# Substitutions in a minibinder against a Streptomyces IPT/TIG domain protein

The target is an IPT/TIG domain-containing protein from Streptomyces, and the sequence used here may represent a single domain of it.

Target sequence: MPAGVTGIVDVWVHTPYGWSPTTPAARYAYGPPTVTSISPATGPAGGGNKVTLIGTNLADTTVVTFGPGRNATALACTATSCTVAAPAGASLSKVPVQVVNAAGTSPTSGSTFYAYGR

The starting design is a helical minibinder of 90 residues: QHLPGGLYSEKELREALNNPKLSVGELDAILTRNMRAAGAPEKLEALDRRLAEAARRYIGASDAEFRRVLREILREMIIDFMEWLRRQNQ

Here is the predicted structure of the unmutated complex.
């Protein structure tokens, strides 16, 4: 019963700190996240609307940001998707959306931007 | 700093077009408040449509290109709105 040996399943047995499923690093056998699409890619400046991110290594997401200092809420993630409530942002701005787990932060590309309307 | 309610006079709208310190969002807020106060809902709807279409089309472009495109739309719509206002007065 290694509840802390997680993704365990054989795949989780190694960490940057050595072998231990009880360290935070042991939970990240899958590596840093990626995001390949964001839908919808626009929404109101006041936020609160649902946004779906598709990618990899999303199940253990700790933070989703819509540009620096703006964290999404209501995160519900699987290995390949996260749904979030978009945070408020500056009207008519464009921000990178990034997903963070303990292994790292998702890279940005032309498909990982979100545009705030009014 | 402006007319009551944050409204800009025609002179202030022209000055805003040339003020690099105003963001796209700030120009939009100025224009939309003035359009609402003037009773110009068709202008506001056209602005909304143009900005939304451009944001979708240019979301993958550089930040500078995204801002430039949206700002050019706002410039065109400010000029159009000022011309519309003149026609409303004769």
């Amino acid at each position: 019963m290694p509840a802390g040996v997680t993704g365990i399943v054989d795949v989780w047995v190694h960490t940057p700190y050595g072998w231990s499923p009880t360290t935070p690093a042991a939970r990240y056998a899958y590596g840093p996240p990626t995001v390949t699409s964001i839908s919808p890619a626009t929404g109101p400046a006041g936020g609160g609307n649902k946004v779906t991110l598709i990618g990899t290594n999303l199940a253990d997401t700790t933070v989703v940001t819509f540009g620096p200092g703006r964290n999404a809420t209501a995160l519900a993630c699987t290995a390949t998707s996260c749904t979030v409530a978009a945070p408020a942002g500056a009207s008519l701005s464009k921000v990178p959306v990034q997903v963070v787990n303990a292994a790292g932060t998702s890279p940005t590309s032309g498909s990982t931007f979100y545009a705030y309307g009014r | 700093q402006h007319l009551p309610g944050g409204l800009y006079s025609e002179k202030e709208l022209r000055e805003a077009l040339n003020n690099p310190k105003l963001s796209v969002g700030e120009l939009d807020a100025i224009l939309t408040r003035n359009m609402r106060a003037a009773g110009a809902p068709e202008k506001l709807e056209a602005l909304d449509r143009r900005l939304a279409e451009a944001a979708r089309r240019y979301i993958g472009a550089s930040d500078a290109e995204f801002r430039r495109v949206l700002r050019e739309i706002l410039r065109e719509m400010i000029i159009d709105f000022m011309e519309w206002l003149r026609r409303q007065n004769q």

The site on the target includes the strand residues L92, S93, K94, F113, Y114 and A115, together with the loop residues A41, T42, S91, G110 and R118. It thus offers aliphatic and aromatic surface, small polar groups, and the positive charges of K94 and R118.

All structures and binding outcomes described here come from computation, not from experiment. Each candidate is made from the best design so far and compared with it.

## Candidate 1: L44M

Binder L44, in helix 3, makes no consistent contact with the target. As a result of L44M, predicted affinity is essentially neither gained nor lost, and the starting design is kept.

M44 just grazes target R118, while binder D28 stops packing against that arginine. Exchanging one hydrophobic side chain for another at the margin of the interface probably changes too little to matter.

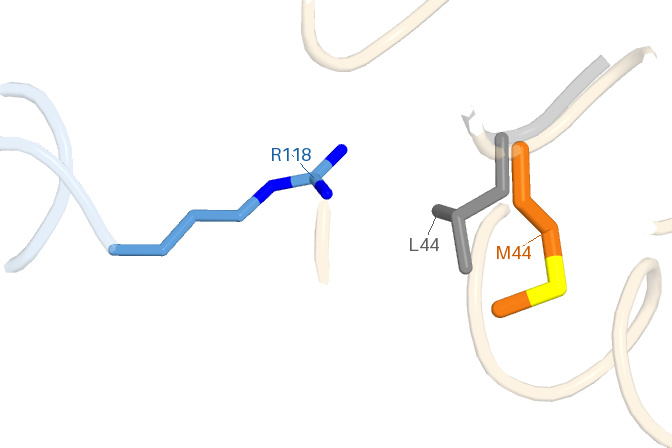
L44M near target R118, with the old side chain in gray, the new one in orange and the target in blue. The close-ups each come from a single predicted structure, whose polar contacts are dashed; a bond that most other predictions lack is treated as absent in the text.

## Candidate 2: R56L

Binder R56, in helix 3, brushes target T42. Per the model, binding after R56L moves neither up nor down to any clear degree, so the substitution is not carried forward.

L56 does pack against T42, whose methyl group is a reasonable partner for leucine. An added contact, however, need not improve predicted binding.

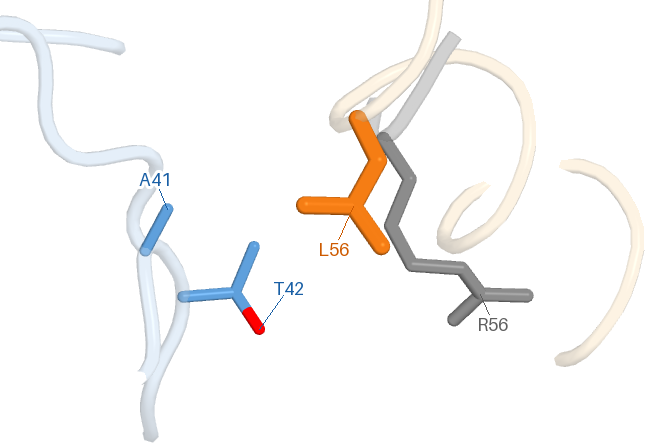
R56L with target A41 and T42.

## Candidate 3: D48T

Binder D48, in helix 3, forms a salt bridge with target R118. With D48T, the binder is predicted to hold the target far less firmly, and D48 stays.

The variant cannot be placed reliably on the target, so its contacts are unknown. Threonine is uncharged and cannot replace a carboxylate opposite arginine, which makes loss of the salt bridge the likely cause.

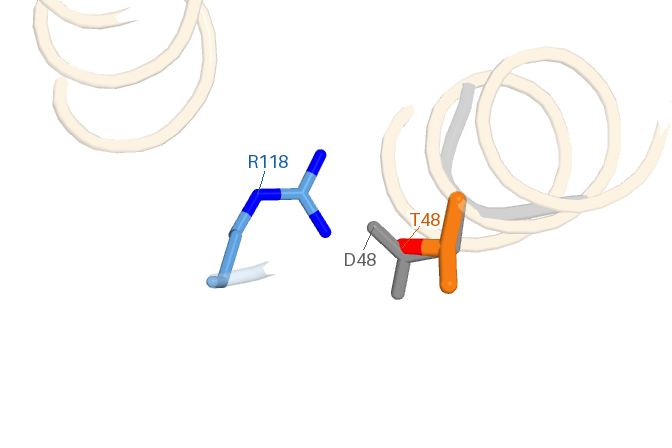
D48T beside target R118, with the variant laid onto the earlier design's pose.

## Candidate 4: R56Q/S62I

Binder R56 lightly contacts target T42, and binder S62, in the loop before helix 4, lightly contacts target K94. Of the best design so far and the R56Q/S62I variant, the better predicted binder is the former, by a wide margin. Neither substitution is kept.

No trustworthy bound arrangement emerges, and the slight original contacts do not explain so large a loss. Position 56 tolerates leucine, which may point toward isoleucine disturbing the loop, but neither substitution is tested alone.

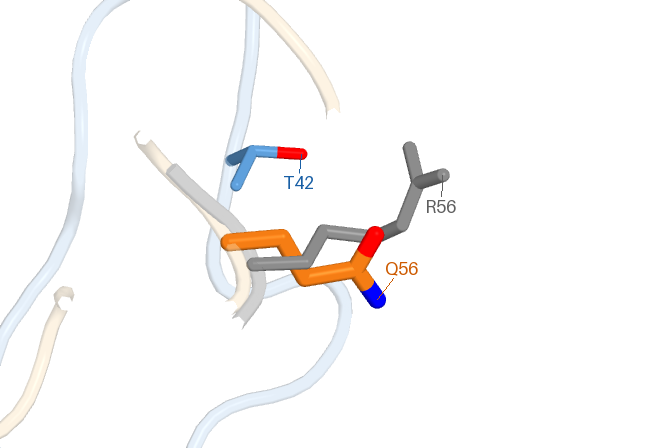
R56Q with target T42.

## Candidate 5: D63M

Binder D63, in helix 4, makes a salt bridge with target K94. As a result of D63M, much of the predicted affinity is lost, and the substitution is dropped.

The model finds no dependable position for this variant. Methionine offers lysine no countercharge, so the likely explanation resembles that for D48T: a basic target residue loses its acidic partner.

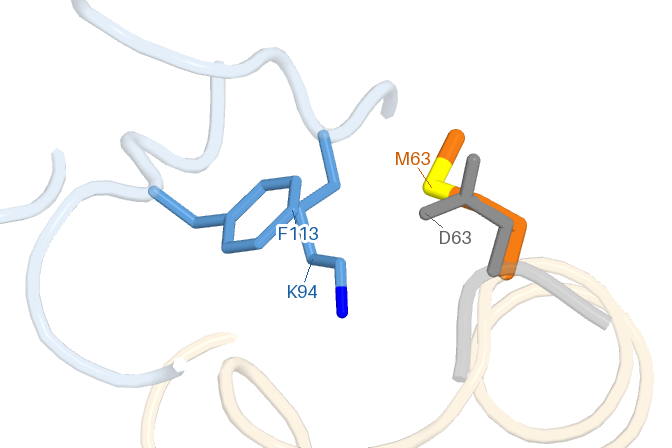
D63M with target K94 and F113.

## Candidate 6: Y58N

Binder Y58, in helix 3, has only glancing contact with target K94. Modelled binding after Y58N moves sharply downward, so Y58 is retained.

N58 has no persistent target contact, and a new hydrogen bond from binder T32 to target R118 does not make up the difference. The contacts alone do not account for the drop. The tyrosine ring may support the binder's own structure next to the loop that meets the target.

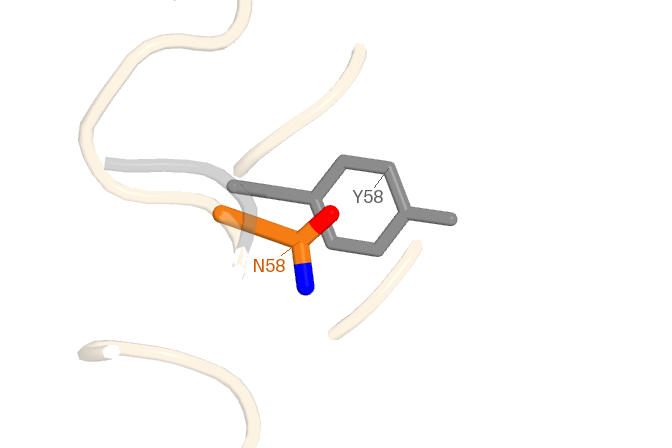
Y58N, with no target residue close enough to be drawn.

## Candidate 7: G25P/I59Q

Binder G25, in helix 2, skims target S91 and L92. Binder I59, in the loop, packs against target A41, F113, Y114 and A115 and makes a backbone hydrogen bond to K94. With G25P/I59Q, the binder is expected to hold the target much less firmly, and the pair is discarded.

The bound geometry is uncertain. Proline may distort helix 2, and glutamine brings a polar amide to a largely hydrophobic patch. Either or both could be responsible.

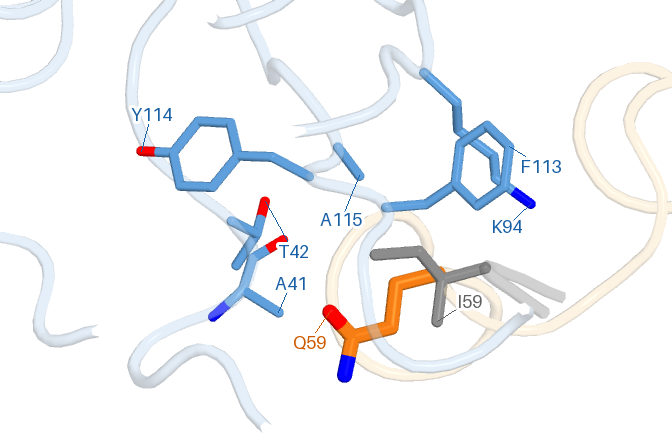
I59Q with target A41, T42, K94, F113, Y114 and A115.

## Candidate 8: V24N

Binder V24, in helix 2, rests against target L92. Of the starting design and the V24N variant, the better predicted binder is the variant, which becomes the best design so far.

N24 still packs against L92, so the contacts offer no clear explanation. One possibility is that this position is partly exposed, allowing asparagine to touch the leucine while its amide faces water.

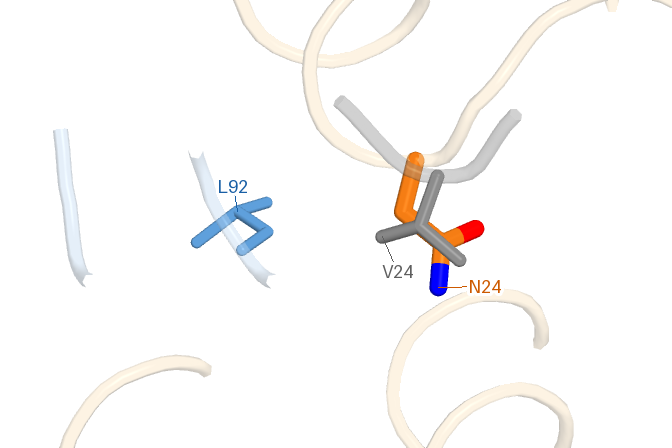
V24N with target L92.

## Candidate 9: D28F

Binder D28, in helix 2, packs against target L92 and R118 and forms a salt bridge with the latter. As a result of D28F, predicted affinity falls steeply, and the V24N design stands.

The variant has no well-defined placement. Phenylalanine might seem a good neighbor for L92, but it removes the charge that pairs with R118 and may be too bulky for the space.

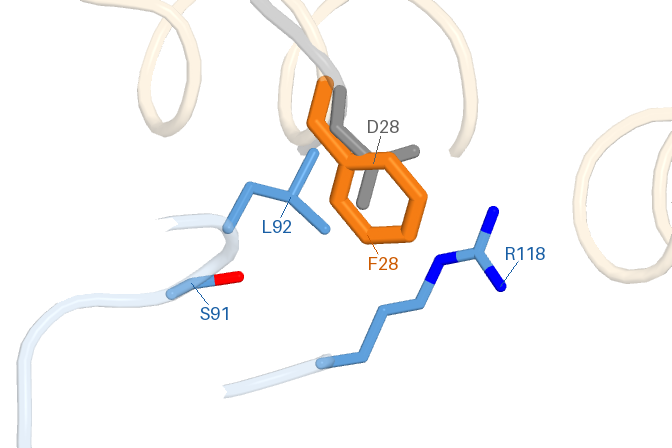
D28F with target S91, L92 and R118, the variant laid onto the earlier design's pose.

## Candidate 10: T32V

Binder T32, in helix 2, only just reaches target R118. Per the model, binding after T32V moves upward, and the substitution is carried forward alongside V24N.

V32 now packs against R118. Valine has nearly the shape of threonine, with a methyl group in place of the hydroxyl. Arginine has a hydrocarbon stem as well as a charged tip, so the gain plausibly comes from nonpolar packing added while the salt bridges remain.

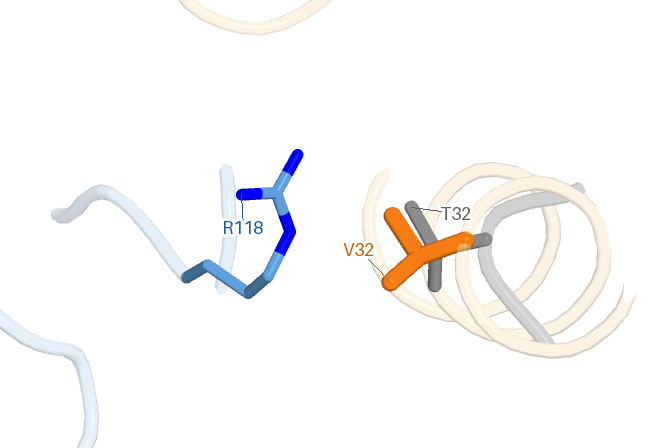
T32V with target R118.

## Candidate 11: D28F on the V24N/T32V design

In this background, binder D28 packs against target L92 and keeps its salt bridge with target R118, though it no longer packs against the arginine. With D28F, the binder is again predicted to hold the target far less firmly, so D28 stays.

Once more the complex cannot be modelled with confidence. The packing supplied by V32 apparently does not make the aspartate replaceable by a large ring.

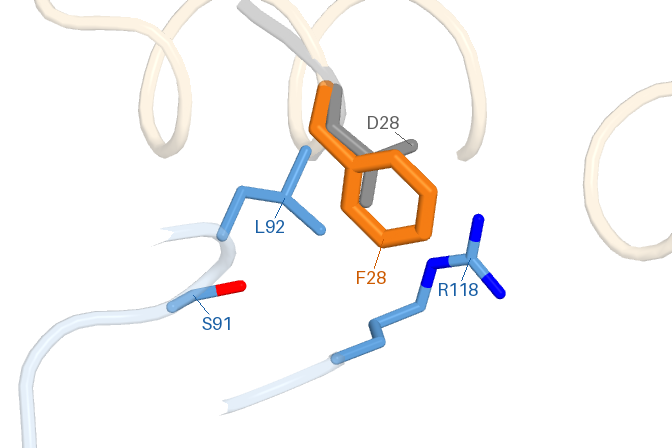
D28F near target S91, L92 and R118, with the variant superimposed on the earlier design's pose.

## Candidate 12: I59P

Binder I59 lies against target A41, F113, Y114 and A115, with a backbone hydrogen bond to K94. Between the best design so far and the I59P variant, the prediction strongly favors the former, and I59 is kept.

P59 merely grazes target K94, G110 and F113, and the hydrogen bond is gone. Binder A61 also loses its backbone hydrogen bond to K94, D63 its salt bridge with K94, and V32 its packing against R118. Proline restricts backbone geometry and lacks an amide hydrogen, so it probably reshapes the loop and shifts the binder on the site.

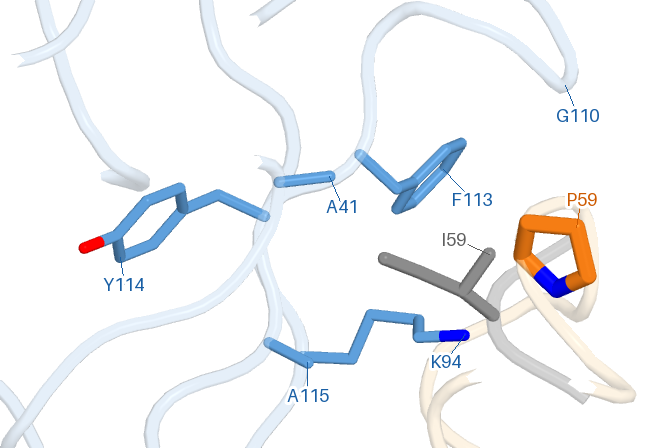
I59P with target A41, K94, G110, F113, Y114 and A115.

## Candidate 13: D48H/L51I

In binder helix 3, D48 forms a salt bridge with target R118 and L51 packs against target L92. As a result of D48H/L51I, a great deal of computed affinity is lost, and neither substitution is adopted.

No reliable picture of the new contacts is available. Histidine lacks the negative charge, and the outcome agrees with that of D48T, although the different branching of I51 may also contribute.

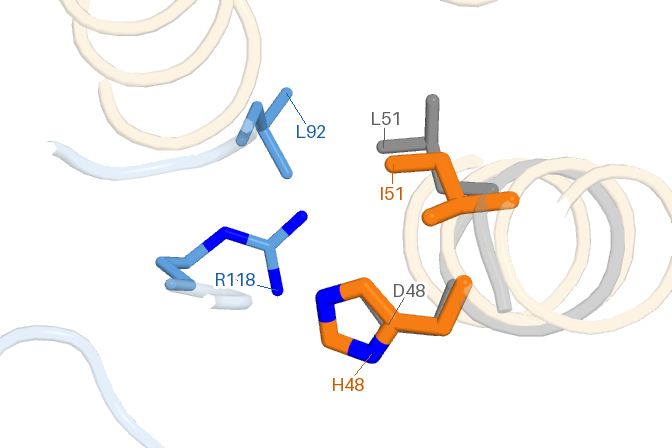
D48H/L51I with target L92 and R118, the variant laid onto the earlier design's pose.

## Candidate 14: D28Y

Here tyrosine replaces binder D28, the neighbor of target L92 and a salt-bridge partner of target R118. Modelled binding after D28Y moves far downward, leaving the best design so far unchanged.

The variant's position on the target is unresolved. Tyrosine's hydroxyl can hydrogen bond, but evidently does not rescue an aromatic residue here. Both F28 and Y28 remove charge and add bulk, so these effects cannot be separated.

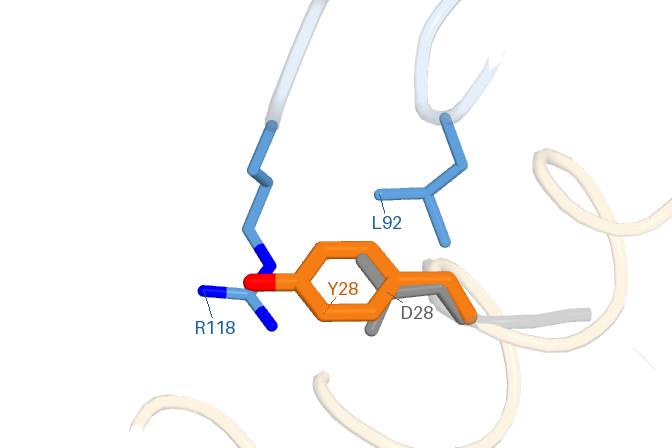
D28Y with target L92 and R118, the variant superimposed on the earlier design's pose.

## Candidate 15: S62E/L74F

Binder S62, in the loop, brushes target K94, and binder L74, in helix 4, brushes target L92. With S62E/L74F, the binder is predicted to hold the target less firmly, and the pair is set aside.

Despite its charge, E62 makes only marginal contact with K94. F74 packs against L92, but binder V32 loses its packing against target R118, as does binder F66 against target A115. The larger ring may gain its contact by displacing others, though an effect of E62 cannot be excluded.

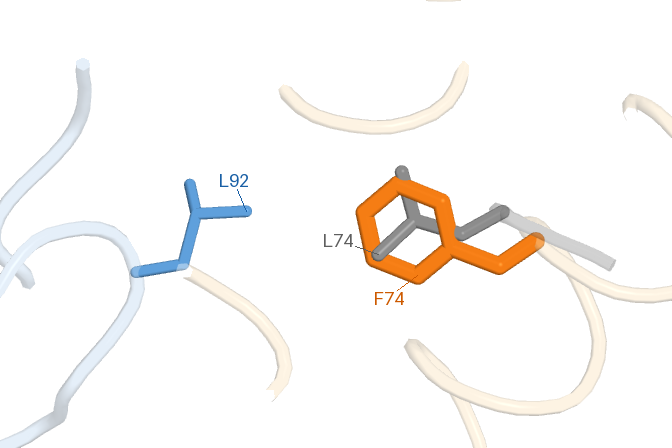
L74F with target L92.

## Candidate 16: I59V/L74I

Binder I59 covers target A41, F113, Y114 and A115 and hydrogen bonds to K94 through its backbone, while binder L74 scarcely reaches target L92. Of the best design so far and the I59V/L74I variant, the better predicted binder is the variant. Both substitutions are carried forward.

V59 keeps the hydrogen bond and the packing against F113, Y114 and A115, but no longer packs against A41. I74 remains at the fringe of L92. These contacts do not explain the gain, and neither substitution can be credited alone. Together they may allow a subtly better fit.

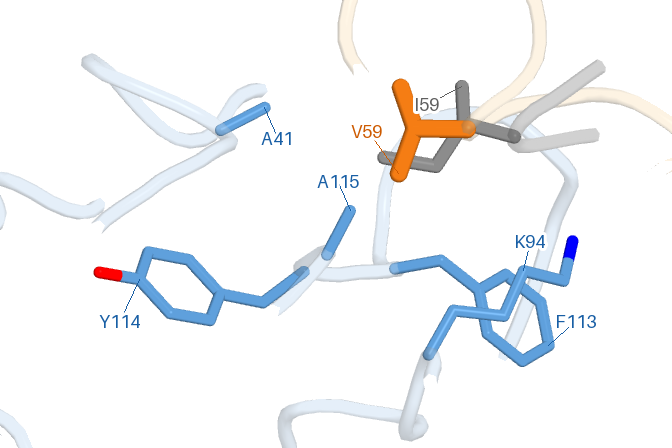
I59V with target A41, K94, F113, Y114 and A115.

## The resulting design: V24N/T32V/I59V/L74I

The best design overall carries V24N/T32V/I59V/L74I. It is predicted to bind far better than the starting design, and its interface is modelled with confidence.

Final sequence: QHLPGGLYSEKELREALNNPKLSNGELDAILVRNMRAAGAPEKLEALDRRLAEAARRYVGASDAEFRRVLREIIREMIIDFMEWLRRQNQ

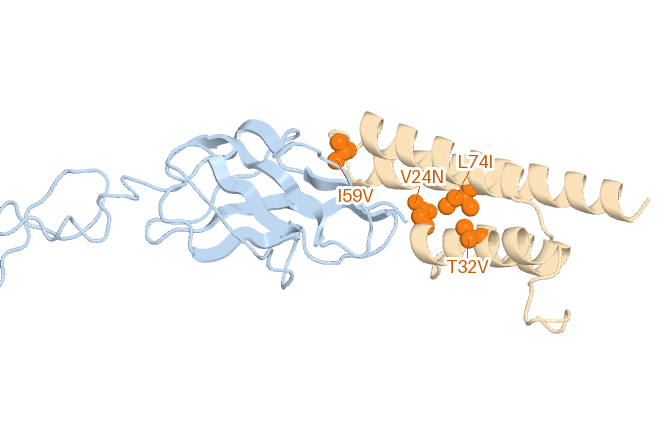
The whole final complex, with the target in pale blue, the binder in pale orange and the side chains of V24N/T32V/I59V/L74I as orange spheres.

## What this target wants from a binder

The predictions favor acidic partners for the site's basic residues: binder D28 and D48 for target R118, and binder D63 for target K94. They also favor a small hydrophobic side chain, valine, at binder position 32 to pack against R118.

In the binder loop, the favored designs have a branched hydrophobic residue, valine or isoleucine, at position 59 against target F113, Y114 and A115. Backbone hydrogen bonds from binder positions 59 and 61 engage target K94, while binder F66 packs against target S93, K94 and A115. Target L92 is surrounded by binder N24, D28, L51 and L70, with asparagine preferred to valine at position 24. The roles of F66 and L70 rest on modelled contacts alone, since neither is varied.

The predictions argue against removing the salt-bridging aspartates, placing aromatic rings at binder position 28, putting proline at 59, or replacing Y58 with asparagine. They favor substitutions of similar size that preserve the charge pairs and the loop's backbone contacts.